Client: The target is acylphosphatase from Synchytrium, with this sequence: METASSSSSSSSSANASTKPLWTVSYQIHGKVQGVFFRKYTCHKGQTLGINGYVKNHDNGWVEGIAQGPKSQVEAFKKWISSEGSPKSRIDSFHWSNEGLIDKLEHQAFSIKD

The starting minibinder is: FNISKAIMEALEKATKKAEPEKRAKVLKLARLVVADFEKGDDDDEKASADEIYEHQIPIVKMIVKHFLPKDEAKETNAALDKVLAEALANQ

Here is the predicted structure of the unmutated complex.
Amino acid sequence: METASSSSSSSSSANASTKPLWTVSYQIHGKVQGVFFRKYTCHKGQTLGINGYVKNHDNGWVEGIAQGPKSQVEAFKKWISSEGSPKSRIDSFHWSNEGLIDKLEHQAFSIKD
Amino acid sequence: FNISKAIMEALEKATKKAEPEKRAKVLKLARLVVADFEKGDDDDEKASADEIYEHQIPIVKMIVKHFLPKDEAKETNAALDKVLAEALANQ
């Protein structure tokens, strides 16, 4: 019965000014430290126009958050899980805390130490 | 050899006829890349100059490929390949 509420979920306003925003937390495992992975990731995020961060974890993986329009976050997920920096090797990846958000929680895409 | 200057000059020349909005995005983002590499970080302190150049150029090429049409991106990235070759030859 609630399908009417989903169809009324601002479709009557039709304006893209309230575009849904997407968030995902990520971990990337493999040869991902010491290969400029954070620099490539940071500039990829900036190029895609998404916000968030990337950092090295002491146990050897790279992790962070990506937020923005869903299509751009999905493009980021594809890139970071399959390509990465030229000398990296991606062995596995994990997504968490993924879903819709009302507002961006980061002002830019940055490298965290 | 000033690779940051060479990159920006090559981009400005190769993108003269690109769509102005896309050109502006490429140049703006490329400036962020060159500034980031001039500043350095812990990873950069372990790398030789050649290694830094060999990462700086591919990041700029990634930006070009994202915004410019396929043929323009190939031409622009070929100009960037020449910049890298010149940088390595001057080491």

Consultant: All the structures and binding outcomes we discuss come from computation, not from measurement.

Client: What does I59K do to the binder?

Consultant: It is predicted to destabilize the complex severely. I59, in the binder's fourth helix, nestles against K39, Y40 and H43 on a target helix. With lysine there, no reliable bound arrangement emerges. A likely reason is that it puts a positive charge into a packed site beside the target's own K39.

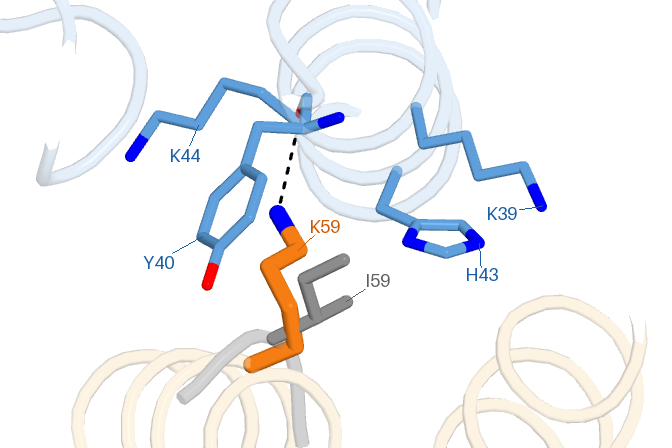
I59K is shown near target K39, Y40, H43 and K44, with the old side chain gray, the new one orange and the target's residues blue. Only one of the repeated predictions is pictured each time, with dashes for its possible hydrogen bonds; some don't hold up in repeat predictions, and the text doesn't count them.

Client: And I59F, at the same position?

Consultant: This variant is a far poorer predicted binder, and its placement on the target is also uncertain. Phenylalanine is hydrophobic, so charge cannot explain both results. I infer that the space against target K39, Y40 and H43 suits a compact, branched side chain better than a long one or a rigid ring. I59 stays.

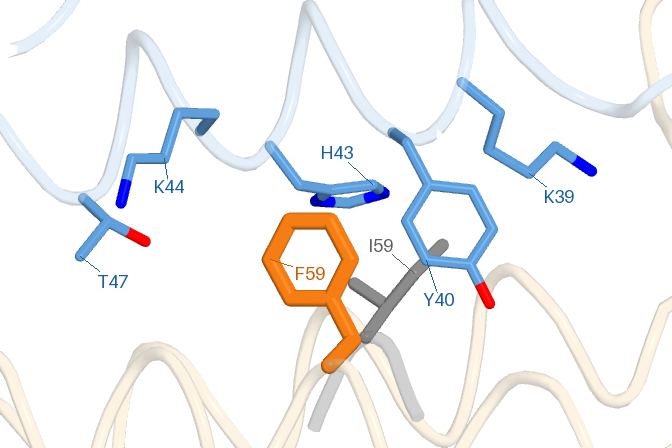
I59F is shown with target K39, Y40, H43, K44 and T47.

Client: How about H55N?

Consultant: The modelled interaction gets stronger, and this becomes the running best. Binder H55, in the fourth helix, lies against target F36 and Y40 and hydrogen bonds to Y40. Asparagine preserves all of that, so the contacts don't explain the gain. Its smaller amide may simply fit more easily beside the two aromatic rings.

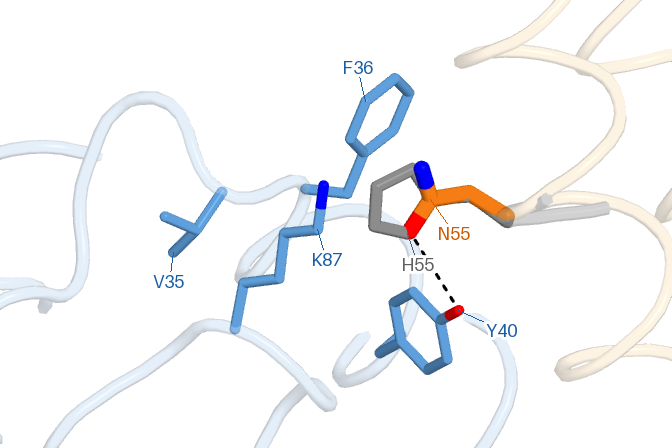
H55N is shown with target V35, F36, Y40 and K87.

Client: With N55 in place, what does D36Q do?

Consultant: It is predicted to be tolerated, with no real gain, so D36 stays. This aspartate, in the binder's second helix, forms a salt bridge with target K39 and both packs against and hydrogen bonds to target H43. Neutral glutamine keeps the hydrogen bond and rests against K39. Meanwhile binder D44 picks up a salt bridge to that lysine, which may compensate.

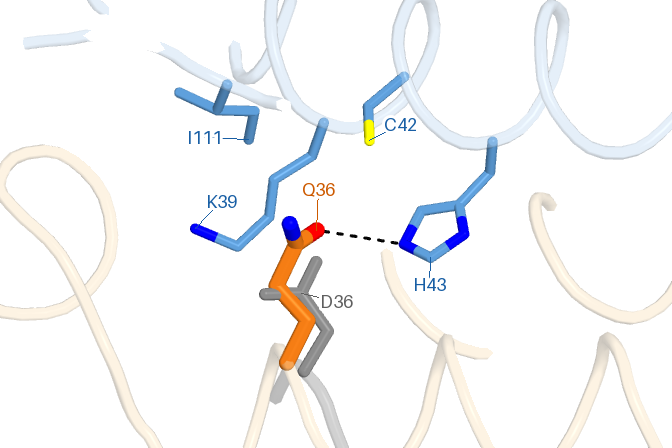
D36Q is shown with target K39, C42, H43 and I111.

Client: What about D36R, E45D and N55F together?

Consultant: The calculation strongly disfavors them, and gives no dependable bound structure. Arginine puts a positive charge where binder D36 paired with target K39. Phenylalanine removes the side chain's ability to hydrogen bond to target Y40 and adds bulk. Binder E45, in the third helix, had no lasting contact. The first two mutations are plausible causes, but neither is isolated.

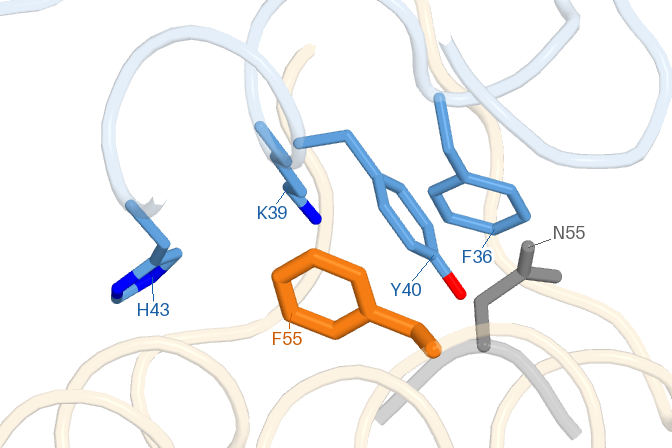
N55F is shown with target F36, K39, Y40 and H43.

Client: Suppose the mutations are D36M, D44T and E45A.

Consultant: That combination is predicted to be very damaging. Methionine lies against target K39, C42 and I111, but the salt bridge and the hydrogen bond to H43 disappear. In the third helix, binder position 44 goes from grazing target G34 to grazing F36 and K39, while position 45 still has no steady partner. Removing three acids near a basic surface could matter, as could losing the H43 bond.

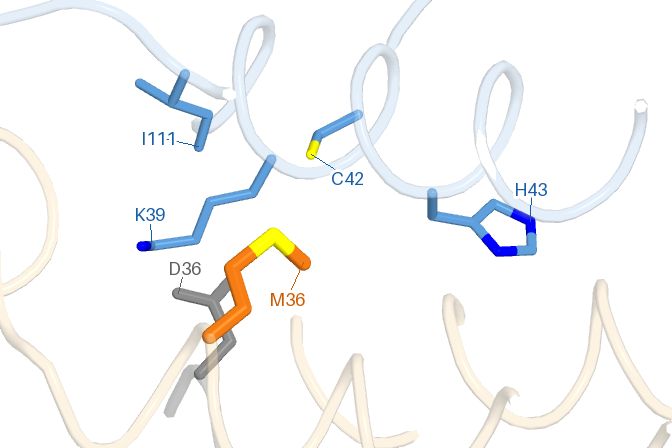
D36M is shown with target K39, C42, H43 and I111.

Client: How does a variant with L32K, D36V and N77I fare?

Consultant: The modelled interaction gets much weaker. Valine touches target K39 but cannot hydrogen bond to H43, and binder L29 loses its packing on target T47. Position 32 only skims target H43 and Q46 either way, and position 77 makes no steady contact. Binder D44 bridges to K39, as it does with D36Q, yet the outcome differs. That hints that the H43 bond matters, though the accompanying mutations leave doubt.

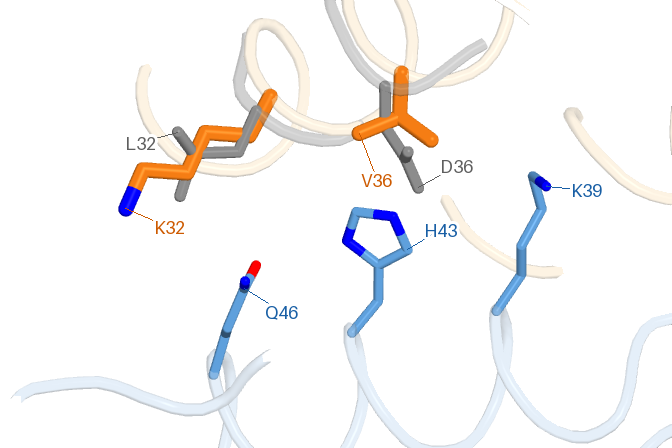
D36V and L32K are shown with target K39, H43 and Q46.

Client: What happens with E51F?

Consultant: It is predicted to destabilize the complex greatly. E51, in the binder's fourth helix, hardly reaches target F36, whereas phenylalanine packs against both F36 and K87. Binder E45 also comes to rest on F36, but I59 loses its contact with target K39. The ring may gain contacts at the edge by disturbing the central fit, and it also removes a negative charge. The running best keeps E51.

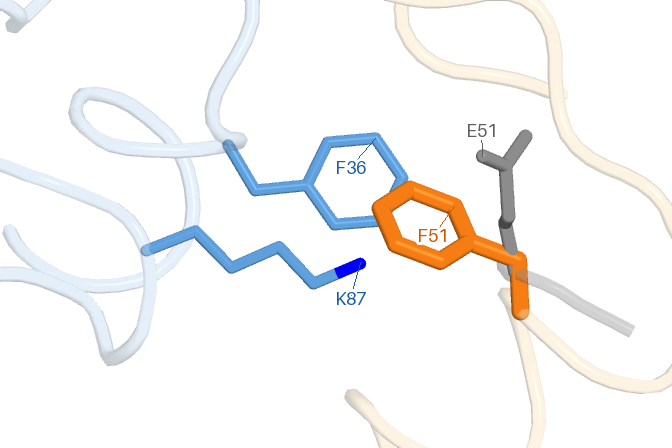
E51F is shown with target F36 and K87.

Client: And T76V?

Consultant: The calculation is indifferent to it, so T76 stays. This position in the binder's fifth helix has no steady contact with the target before or after. Replacing a hydroxyl with a methyl there changes little that the target could sense.

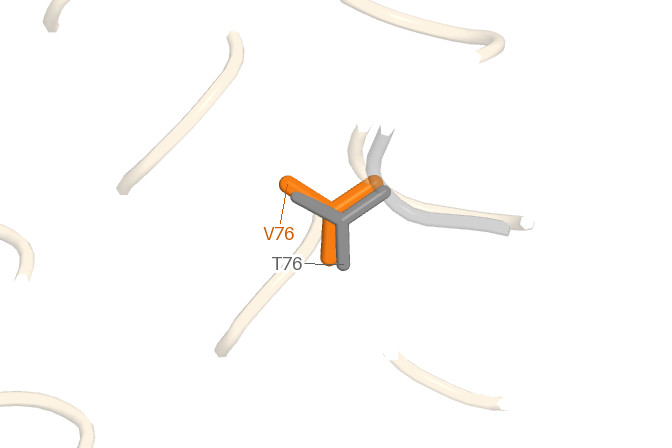
T76V is shown, with no target residue close enough to be drawn.

Client: What does D43E do?

Consultant: Predicted binding is essentially unchanged. In the running best, D43 of the binder's third helix has no stable partner. The longer glutamate reaches the backbone of target G34 with a hydrogen bond, and binder D44 gains a salt bridge to target K39. Exposed polar contacts compete with water, which may be why these add so little. The mutation is not kept.

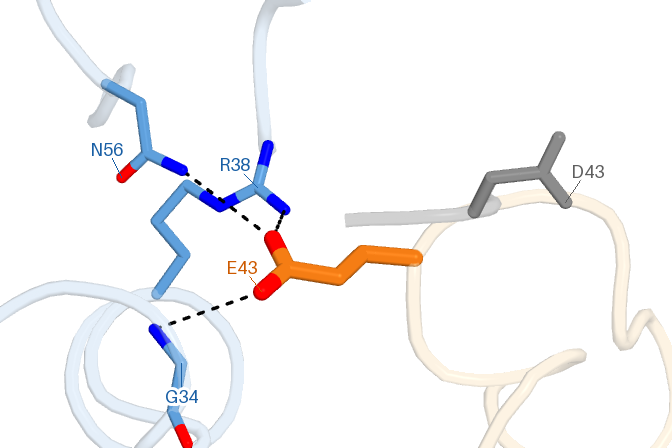
D43E is shown with target G34, R38 and N56.

Client: What about E19D, D44T and P58G together?

Consultant: This set is predicted to be advantageous, and all three join N55 in the running best. Binder position 19, in a loop, has no steady contact either way. Position 44 trades a faint touch on target G34 for faint touches on F36 and K39. In the fourth helix, P58 packed against target Y40, which glycine only brushes.

These contacts don't account for the gain. Removing a proline may let the helix settle differently, but no mutation can be credited alone. D44T also appears in the strongly disfavored variant with D36M and E45A, so it is no guarantee of improvement.

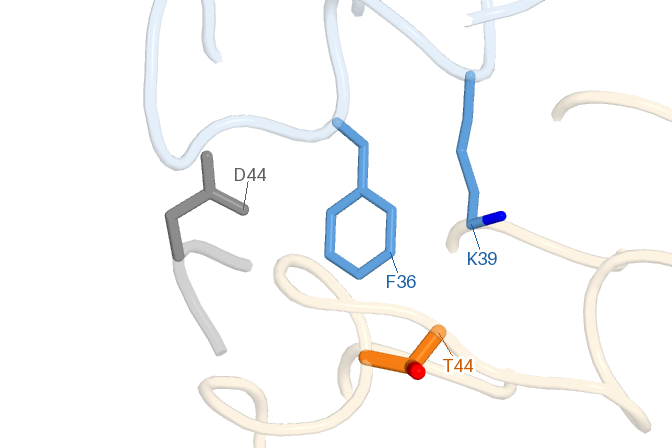
D44T is shown with target F36 and K39, with the old binder laid onto the new pose.

Client: How does D36Q behave on this background?

Consultant: Again it is predicted to be tolerated without benefit, and D36 stays. Glutamine gives up the salt bridge to target K39 but keeps the hydrogen bond to H43. This time binder D43 pairs with K39, leaving its contact with target F36. On both backgrounds another acid steps in, which suggests that K39 can accept different partners.

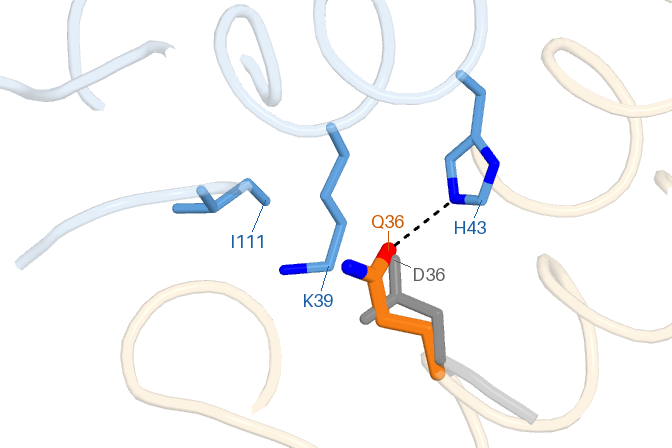
D36Q is shown with target K39, H43 and I111.

Client: What about L32F?

Consultant: The modelled interaction is about as strong as before. Leucine, in the binder's second helix, makes only glancing contact with target H43 and Q46, and phenylalanine does no more. Extra hydrophobic bulk seems to find nothing to fill here, so L32 remains.

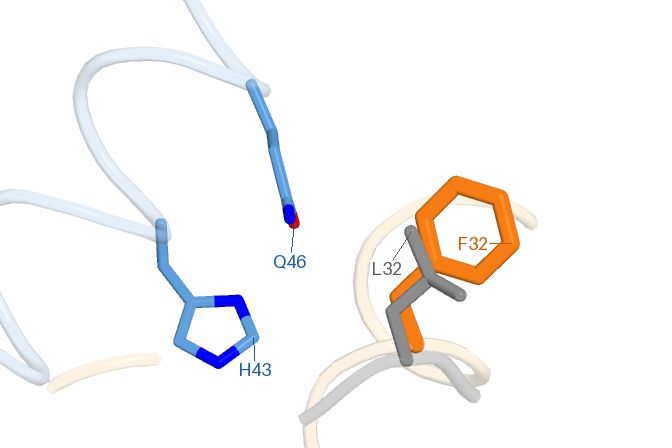
L32F is shown with target H43 and Q46.

Client: And D41A, D43E and F67G in one variant?

Consultant: The calculation neither favors nor disfavors it, and the running best stands. Yet several contacts vanish. Binder D41, in a loop, loses its salt bridge to target K39. Position 43 loses its salt bridge to R38 and its packing on F36, and position 67, in the fourth helix, no longer rests on T47. These contacts look dispensable, perhaps because binder D36 is still available to K39, and L29 and H66 to T47.

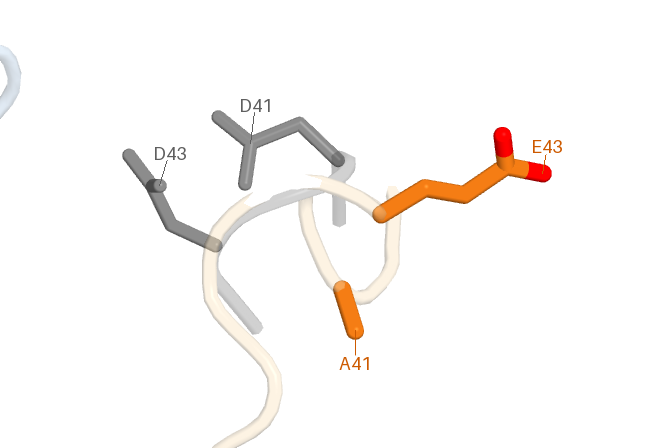
D43E and D41A are shown with the old binder laid onto the new pose, and no target residue is close enough to be drawn.

Client: What does M62T do?

Consultant: It is predicted to be tolerated, though no better, so M62 stays. The methionine, in the binder's fourth helix, lies against target H43 and K44. The shorter threonine packs on Y40 instead. One contact may offset the others, making this position look more forgiving than 59, a turn away.

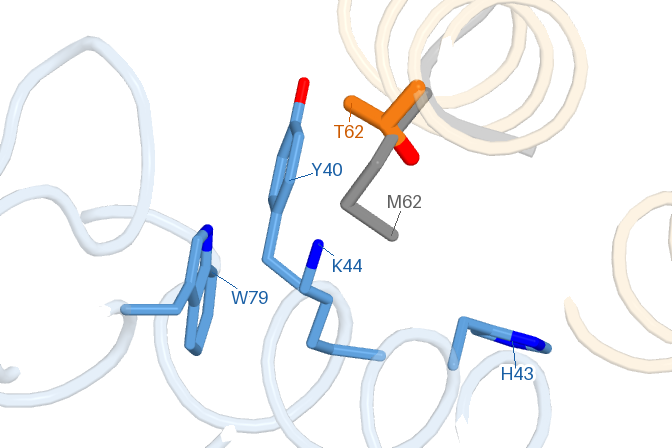
M62T is shown with target Y40, H43, K44 and W79.

Client: How about I63V?

Consultant: Predicted stability of the complex hardly moves. Both side chains, in the binder's fourth helix, only just reach target T47, so trimming one carbon removes little from the interface. I63 is retained.

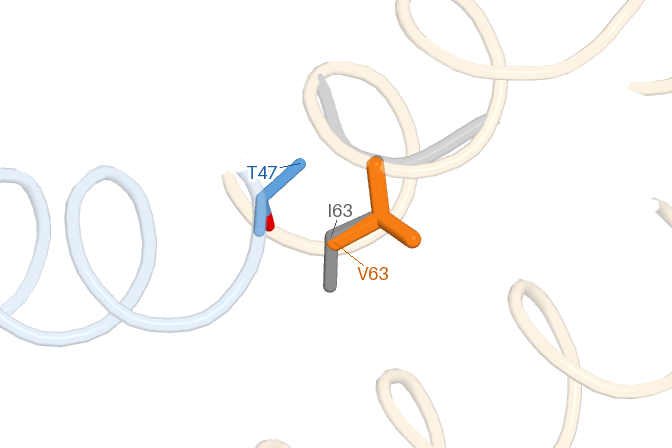
I63V is shown with target T47.

Client: And V33M?

Consultant: It is a comparable predicted binder and is not adopted. Valine and methionine both pack against target H43 from the binder's second helix, and binder D36 gains some packing on K39. The smaller nonpolar side chain appears to be enough.

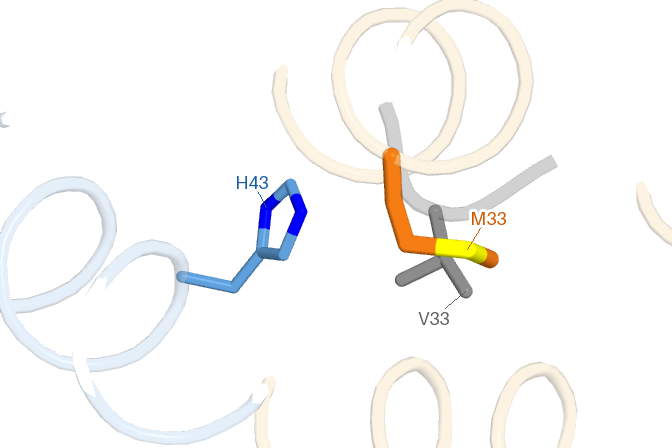
V33M is shown with target H43.

Client: Which design comes out best overall?

Consultant: The one carrying E19D, D44T, H55N and P58G. It is a far better predicted binder than the starting design, and its interface is modelled with confidence.

Its sequence is: FNISKAIMEALEKATKKADPEKRAKVLKLARLVVADFEKGDDDTEKASADEIYENQIGIVKMIVKHFLPKDEAKETNAALDKVLAEALANQ

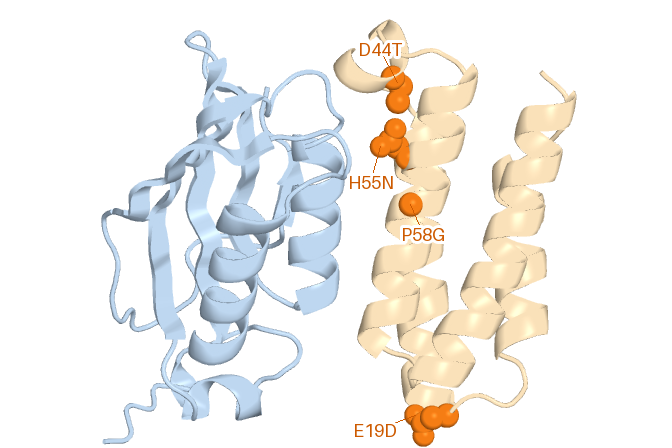
The whole final complex is shown with the target pale blue, the binder pale orange and the side chains that differ from the start as orange spheres.

Client: So what does this target want from a binder?

Consultant: The predictions favor close packing along the target helix bearing K39, Y40, H43, K44 and T47, and against the loop residue F36. At the center, they favor isoleucine at binder position 59, against K39, Y40 and H43. At 55, beside F36 and Y40, they prefer a small amide to histidine. At 36 they accept aspartate or glutamine, both able to hydrogen bond to H43, with an acid somewhere nearby to pair with K39. Glycine at 58 is favored in company with D19 and T44, but its own contribution is unknown.

Binder L29, V33, F37, A47, M62 and H66 supply the surrounding packing, and positions 33 and 62 each accept the one alternative tried. The salt bridges from binder D41 and D43 and the packing of F67 appear optional.

The calculations argue against lysine or phenylalanine at 59 and phenylalanine at 51. Less certainly, because other mutations accompany them, they disfavor arginine or nonpolar residues at 36 and phenylalanine at 55. Added contacts at the rim bring no predicted benefit here, and may be costly when they disturb the center.